# Designing a minibinder against Falsibacillus signal peptidase I

Target, signal peptidase I (possibly a single domain): MLVDQSTVLLLKDVIQKEGKIRLPASGSSMYPFIQQGDMCQFVYVQQHEWKKGDILLFFSESLRLVAHRYYGKHHDKLLFKGDSNLGFDPPIKPEQVIGKLSVIEKKGKHIEINVAAAQLWKNIILYFPMISSMLRFFINHRNI

Starting binder, 67 residues: LDGLTFDELAELADATNDDDEFDRIIAVMERKAAAATDPAQKAYYEYTTQYEMLKFLIKKPRFGFHN

In silico complex, binder last:
Amino acid sequence: MLVDQSTVLLLKDVIQKEGKIRLPASGSSMYPFIQQGDMCQFVYVQQHEWKKGDILLFFSESLRLVAHRYYGKHHDKLLFKGDSNLGFDPPIKPEQVIGKLSVIEKKGKHIEINVAAAQLWKNIILYFPMISSMLRFFINHRNI
Amino acid sequence: LDGLTFDELAELADATNDDDEFDRIIAVMERKAAAATDPAQKAYYEYTTQYEMLKFLIKKPRFGFHN
């Protein structure tokens, strides 16, 4: 499915007016926190409410929907990285951000982003970057 | 469906999960947008039709994000 700039603007309007959207996850860059097939709820939040460690949904330059962990702002550019990625994404502009992760559904179980376990994982990933390398090694050597 | 107002059609489109019923509702909404002569009303009809189409699309299991 092709996504263009008008679709980006429309999706931002949908999440703002509806308050939330639910999207299925694919890929491994947020492993193990977000896994293939998890259903993720994203809510609208204004830019001043984004905090280091939040998982934000954004459009990449190639117009793909991506949800990665927010690491902070440098000047007018936002830094993002997947929990199991070795490096940062290309810098993201604020207008590319669509929403913030609030809930993960894993086979009917709901995990709010604010629960203690999720917050602990956030701090581990933020402050121990070698864990991302270990996760990538595990994913690459797992025979799945 | 032709006898419903545009706003009633939009409400039905929002509530509908069946692909064939959705397509029929959208077809009528598109005809009303094409027939509109007032520029503001036409813009509203076109935007709202696209809004409902995107909302229906994001309900589908294949529409998602890729990490």

The target site combines a helical face, running from Thr7 to Glu18, with largely nonpolar strand residues such as Leu23, Phe42 and Leu65, and a loop from Gly27 to Met30. All structures and effects here come from computation, not experiment.

The starting binder has no reliably predicted binding position. Each candidate mutates the parent sequence, the best design so far, and is compared with it.

## Candidate 1: Y51F and L57K

According to the structural model, Y51F with L57K leaves binding about the same. These mutations remove a hydroxyl and add a charge in the binder's third helix. Neither sequence docks convincingly, so the tie says little about either position, and the parent stays.

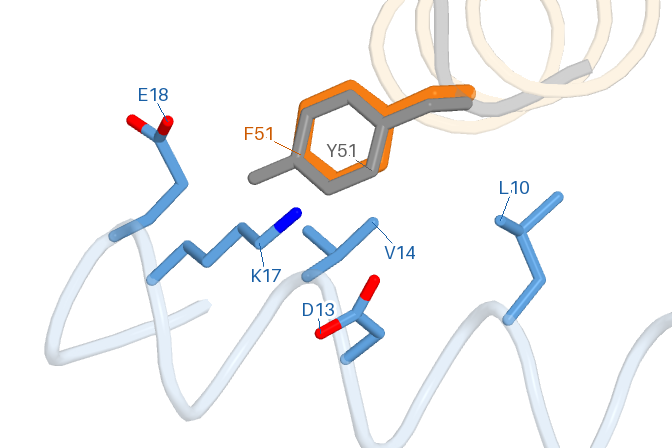
Y51F near target Leu10, Asp13, Val14, Lys17 and Glu18, with the old side chain gray, the new one orange and the target blue. Only one of the repeated predictions is pictured each time, with dashes for its possible hydrogen bonds; the discussion ignores those that don't recur across predictions.

## Candidate 2: Y47R

The Y47R variant's predicted affinity decreases. A positive side chain replaces an aromatic one in the same helix, but with both placements uncertain, no contact explains the decline. Tyr47 is kept.

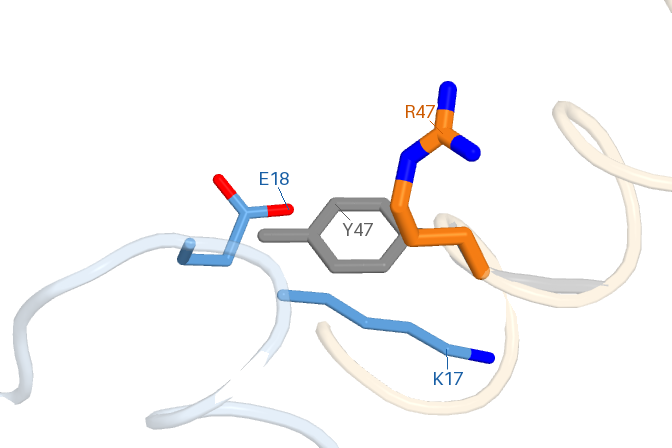
Y47R near target Lys17 and Glu18, with the old binder laid onto the new pose.

## Candidate 3: N67V

With N67V, modelled binding is enhanced, and a well-defined complex appears. Val67, at the tip of the binder's C-terminal loop, packs against target Gly27, Ser28, Met30 and Ile34, while its backbone hydrogen-bonds to Ser26 and Ser29. A compact nonpolar group plausibly suits the methionine and isoleucine better than asparagine does. This becomes the parent sequence.

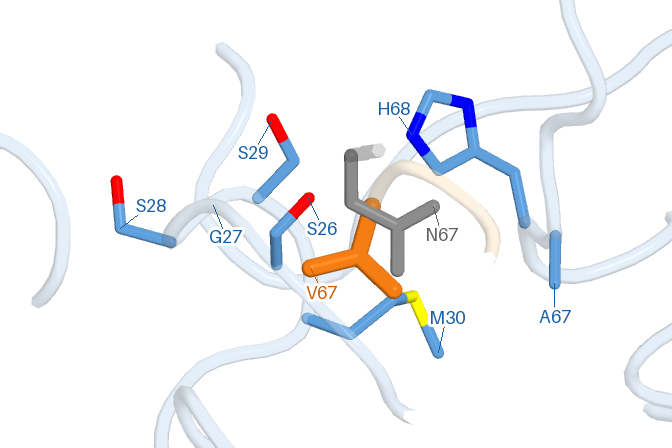
N67V beside target Ser26 to Met30, Ala67 and His68.

## Candidate 4: Y47F and R62K

The model has Y47F with R62K sharply decreasing binding. Binder Tyr47 rests on target Leu10 and hydrogen-bonds to Asp13 and Lys17, whereas Arg62 only grazes target Met1. The variant no longer docks reliably. Losing the tyrosine hydroxyl is a plausible cause, though the paired mutations cannot be separated.

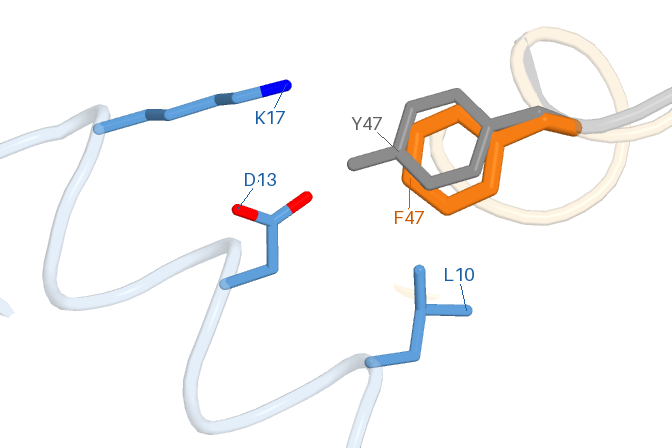
Y47F laid onto the parent's pose, near target Leu10, Asp13 and Lys17.

## Candidate 5: Y47R

Predicted affinity decreases when Y47R is made in the Val67 parent, and the placement becomes uncertain. Arginine could pair with target Asp13, but it brings positive charge near Lys17 and gives up the ring against Leu10. Neutral tyrosine seems better suited to this mixed surface.

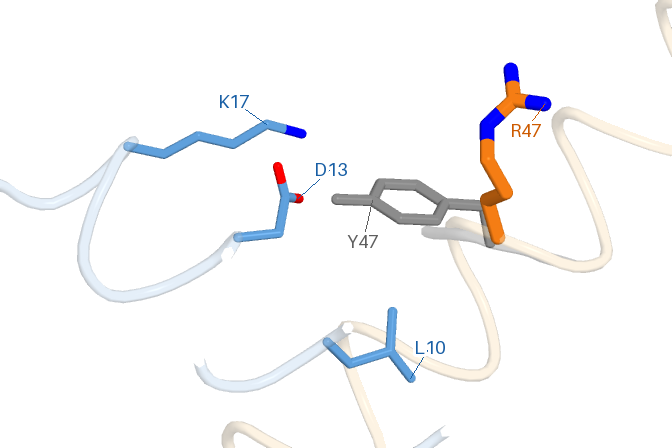
Y47R near target Leu10, Asp13 and Lys17.

## Candidate 6: Q50K and Y51N

In mutant Q50K/Y51N, modelled binding is greatly diminished, with no dependable docking. Binder Gln50 merely brushes target Leu10, but Tyr51 lies across Leu10, Val14 and Lys17 and hydrogen-bonds to Glu18. Asparagine is probably too small and polar to cover that surface, although Lys50 may also contribute.

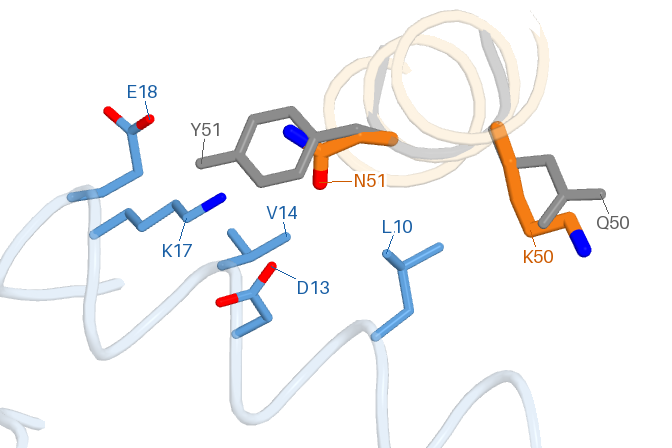
Y51N and Q50K laid onto the parent's pose, near target Leu10, Asp13, Val14, Lys17 and Glu18.

## Candidate 7: Y47E and V67Q

According to the model, Y47E with V67Q strongly decreases binding and leaves the complex ill-defined. Glutamate removes the binder's ring from target Leu10 and may repel Asp13. Glutamine puts a polar group where valine meets target Met30 and Ile34. Either could matter.

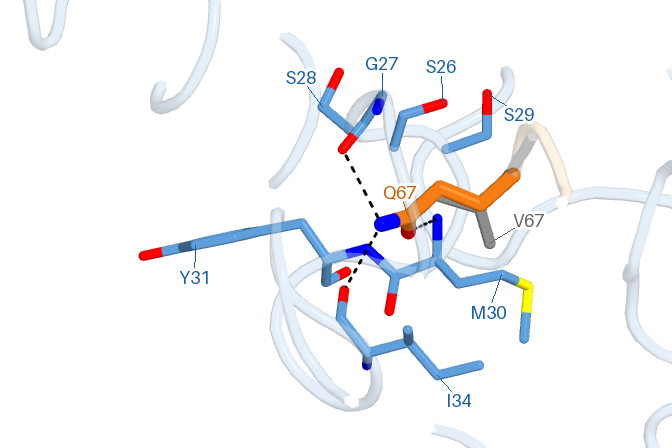
V67Q beside target Ser26 to Tyr31 and Ile34.

## Candidate 8: F65Y

The F65Y variant's computed affinity falls steeply. Binder Phe65 sits among target Leu23, Pro24, Ala25, Cys40, Phe42, Leu57, Leu65 and Ala67, with backbone hydrogen bonds to Pro24 and Ser26. Adding just a hydroxyl costs the reliable pose, suggesting a snug, nonpolar pocket with no room or partner for it.

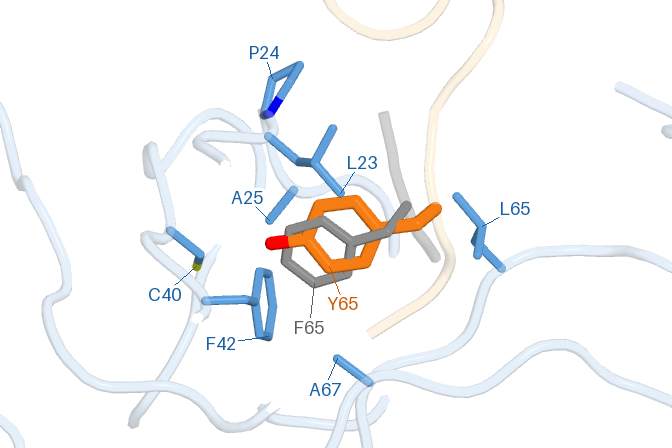
F65Y among target Leu23, Pro24, Ala25, Cys40, Phe42, Leu65 and Ala67.

## Candidate 9: K55R

With K55R, predicted binding is diminished and the docking uncertain. Lys55, in the binder's third helix, forms a salt bridge with target Glu18. Arginine keeps the charge, so charge alone appears insufficient; its bulkier, flat tip may fit less well.

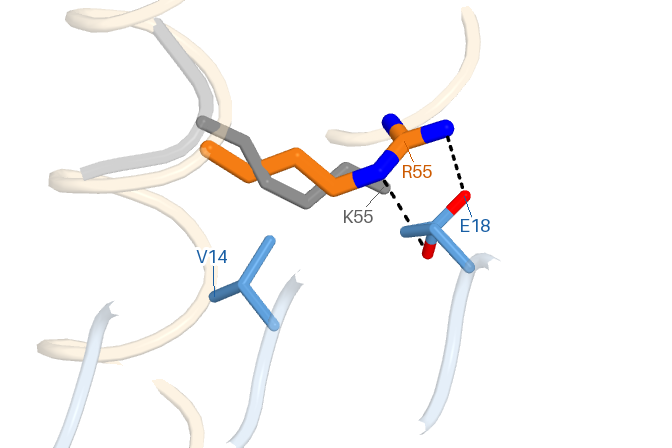
K55R near target Val14 and Glu18.

## Candidate 10: K55D and G64K

The model indicates that K55D with G64K greatly decreases binding, leaving no clear placement. Aspartate sets a negative charge opposite target Glu18. Lysine adds bulk where binder Gly64 skims target Leu23, Pro24 and Leu65. Repulsion and crowding are both possible explanations.

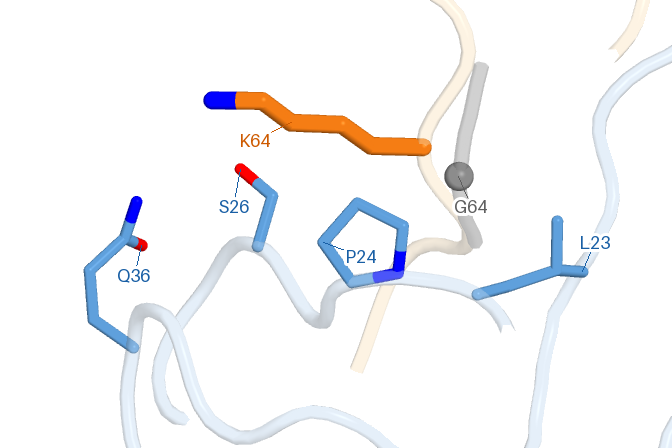
G64K near target Leu23, Pro24, Ser26 and Gln36.

## Candidate 11: F63H

The F63H variant's predicted affinity drops sharply. Phe63, in the binder's terminal loop, packs against target Met1, Leu23 and Leu65. Histidine's smaller, polar ring probably matches these greasy neighbors poorly, and the model no longer settles on a complex.

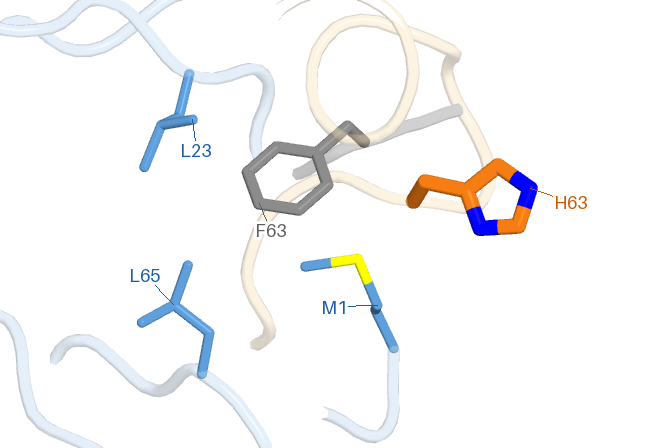
F63H near target Met1, Leu23 and Leu65.

## Candidate 12: H66A

In mutant H66A, modelled binding is roughly preserved. Alanine loses binder His66's hydrogen bond to target Ser26 but keeps the backbone bonds to target Leu65 and Ala67, and neighboring contacts shift a little. The histidine side chain therefore seems dispensable. With no clear gain, the parent stays.

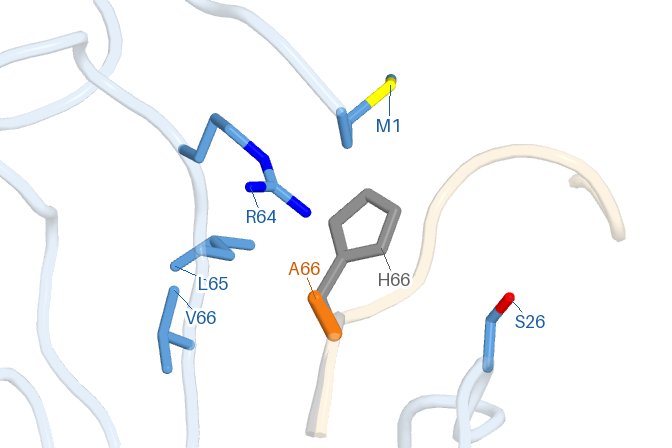
H66A near target Met1, Ser26, Arg64, Leu65 and Val66.

## Candidate 13: F63M

According to the structural model, F63M decreases binding, though less severely than F63H. Methionine remains nonpolar beside target Met1, Leu23 and Leu65, yet the placement is again doubtful. This patch appears to favor both hydrophobicity and a broad, rigid ring.

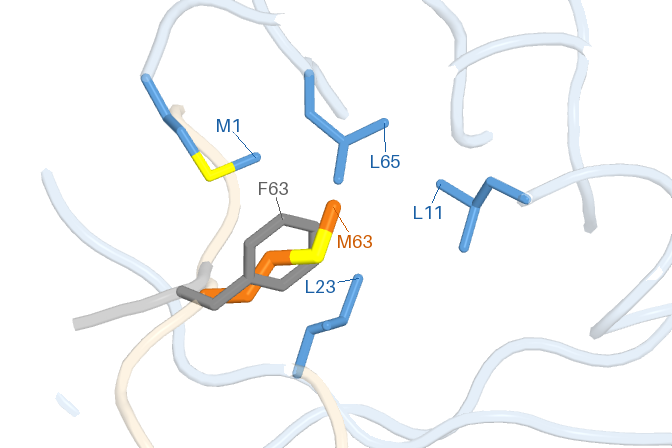
F63M near target Met1, Leu11, Leu23 and Leu65.

## Candidate 14: H66E

The H66E variant's predicted affinity increases. Binder Glu66 keeps the backbone bonds to target Leu65 and Ala67. It trades the Ser26 hydrogen bond for one to the Met1 backbone, and packs against target Arg64, forming a salt bridge. Since alanine gives no gain, these new interactions likely explain the improvement. This becomes the parent sequence.

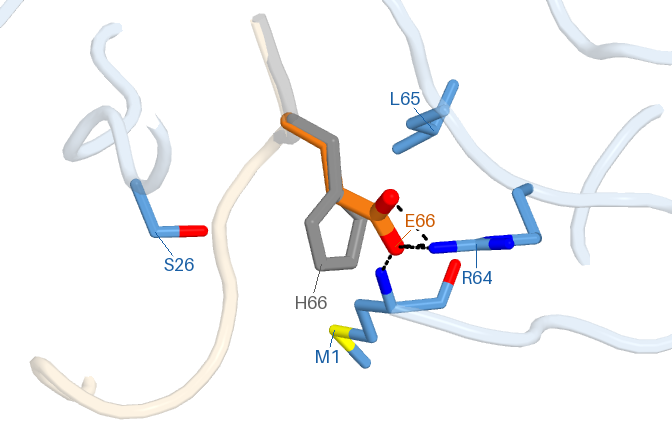
H66E near target Met1, Ser26, Arg64 and Leu65.

## Candidate 15: E66Y and V67Q

With E66Y and V67Q, computed binding is diminished, although the binder stays docked. Tyr66 still contacts target Met1 and Arg64 but cannot form the salt bridge. Gln67 retains valine's packing and adds hydrogen bonds to the target backbone at Gly27, Met30, Tyr31 and Ile34, while binder Phe65 loses a bond to Ser26. Extra hydrogen bonds evidently need not mean a better design, though neither mutation is isolated.

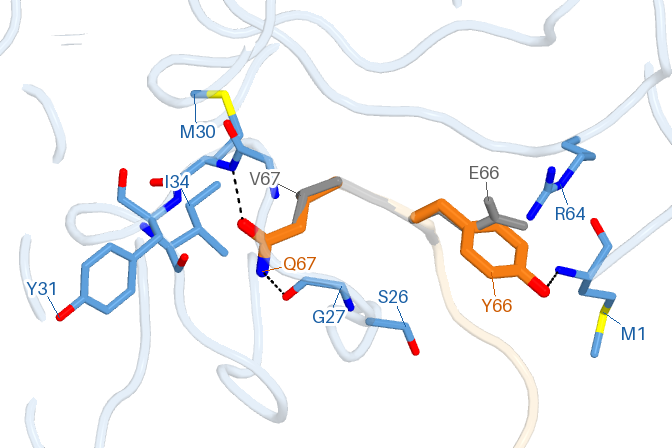
V67Q and E66Y near target Met1, Ser26, Gly27, Ser29 to Tyr31, Ile34 and Arg64.

## Candidate 16: Y51I

The model has Y51I markedly decreasing binding, with no trustworthy pose. Isoleucine is hydrophobic, but it cannot hydrogen-bond to target Glu18 and probably cannot span Leu10, Val14 and Lys17. Together with the Asn51 variant, this suggests that the position benefits from a large ring.

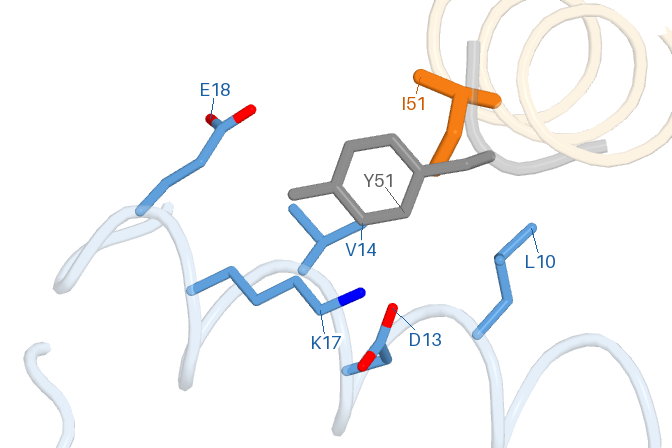
Y51I near target Leu10, Asp13, Val14, Lys17 and Glu18.

## Candidate 17: F65Y and E66A

The F65Y/E66A variant's predicted affinity decreases greatly, and its docking is unreliable. Tyrosine again brings a hydroxyl to the nonpolar pocket, while alanine removes the salt bridge to target Arg64. Ala66 was compatible with docking earlier and Tyr65 was not, making the tyrosine the likelier main cause.

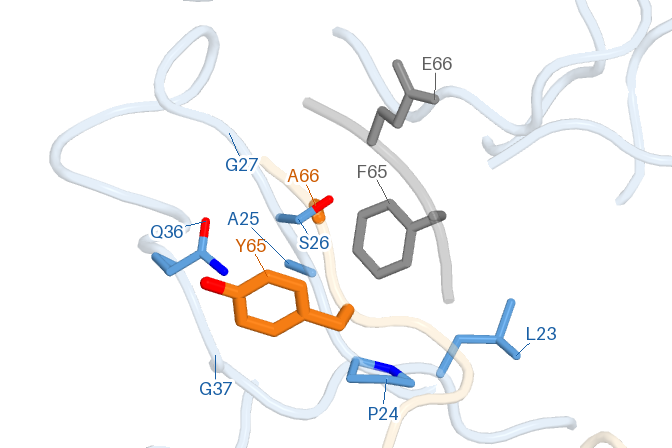
F65Y and E66A laid onto the parent's pose, near target Leu23 to Gly27, Gln36 and Gly37.

## Candidate 18: N17D and P61G

In mutant N17D/P61G, modelled binding is greatly enhanced. Binder loop position 17 makes no lasting target contact before or after, and position 61 only grazes target Pro24, so direct contacts do not explain the gain.

Packing shifts elsewhere: binder Tyr51 gains target Asp13, Ile58 gains Leu23, Phe63 exchanges Leu23 for Val3, and Leu54 loses Val14. Glycine's flexibility may let the helix and terminal loop settle together, but Asp17 could also contribute. Both mutations are kept.

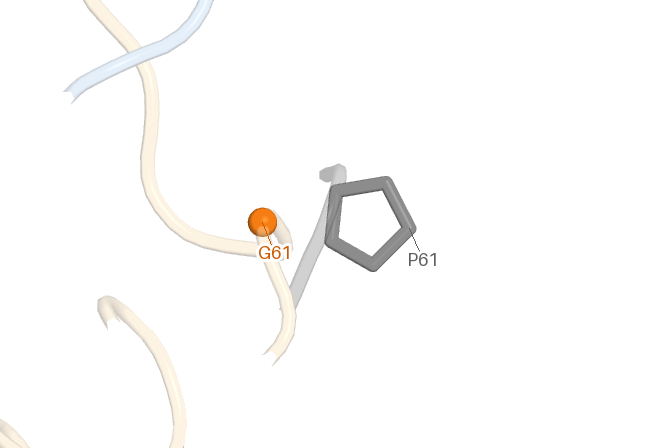
P61G, with no target residue close enough to be drawn.

## What this target wants from a binder

The best design carries N17D, P61G, H66E and N67V, and is predicted to bind far better than the start, with a confidently modelled interface.

Final sequence: LDGLTFDELAELADATDDDDEFDRIIAVMERKAAAATDPAQKAYYEYTTQYEMLKFLIKKGRFGFEV

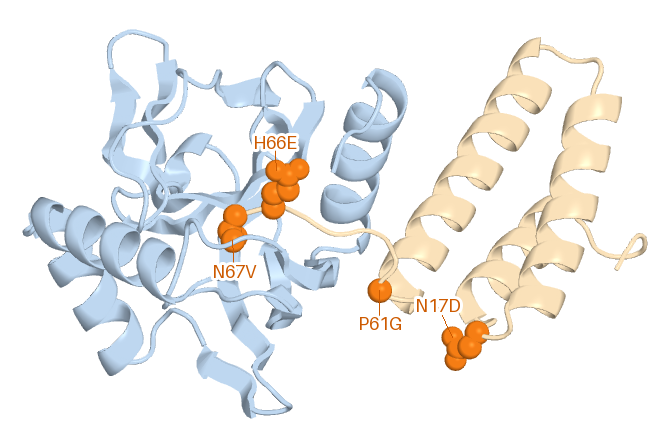
The final complex, with the target pale blue, the binder pale orange and the side chains that differ from the start as orange spheres.

The predictions favor two cooperating surfaces. On the binder's third helix, they favor tyrosines at 47 and 51, which combine packing around target Leu10 with hydrogen bonds to Asp13 and Glu18 respectively, and lysine at 55 opposite Glu18. Binder Gln50, Leu54 and Ile58 add packing, though none is tested alone.

In the terminal loop, they favor phenylalanine at 63 against target Met1, Val3, Thr7, Leu11 and Leu65, and phenylalanine at 65 in the nonpolar pocket. Glutamate at 66 complements target Arg64, and valine at 67 suits Met30 and Ile34. Backbone hydrogen bonds hold these last residues in place, and Gly61 with Asp17 is favored as a pair.

The predictions disfavor polar groups at binder positions 63 and 65, giving up the rings at 47, 51 and 63, and even the seemingly conservative exchange of Lys55 for arginine.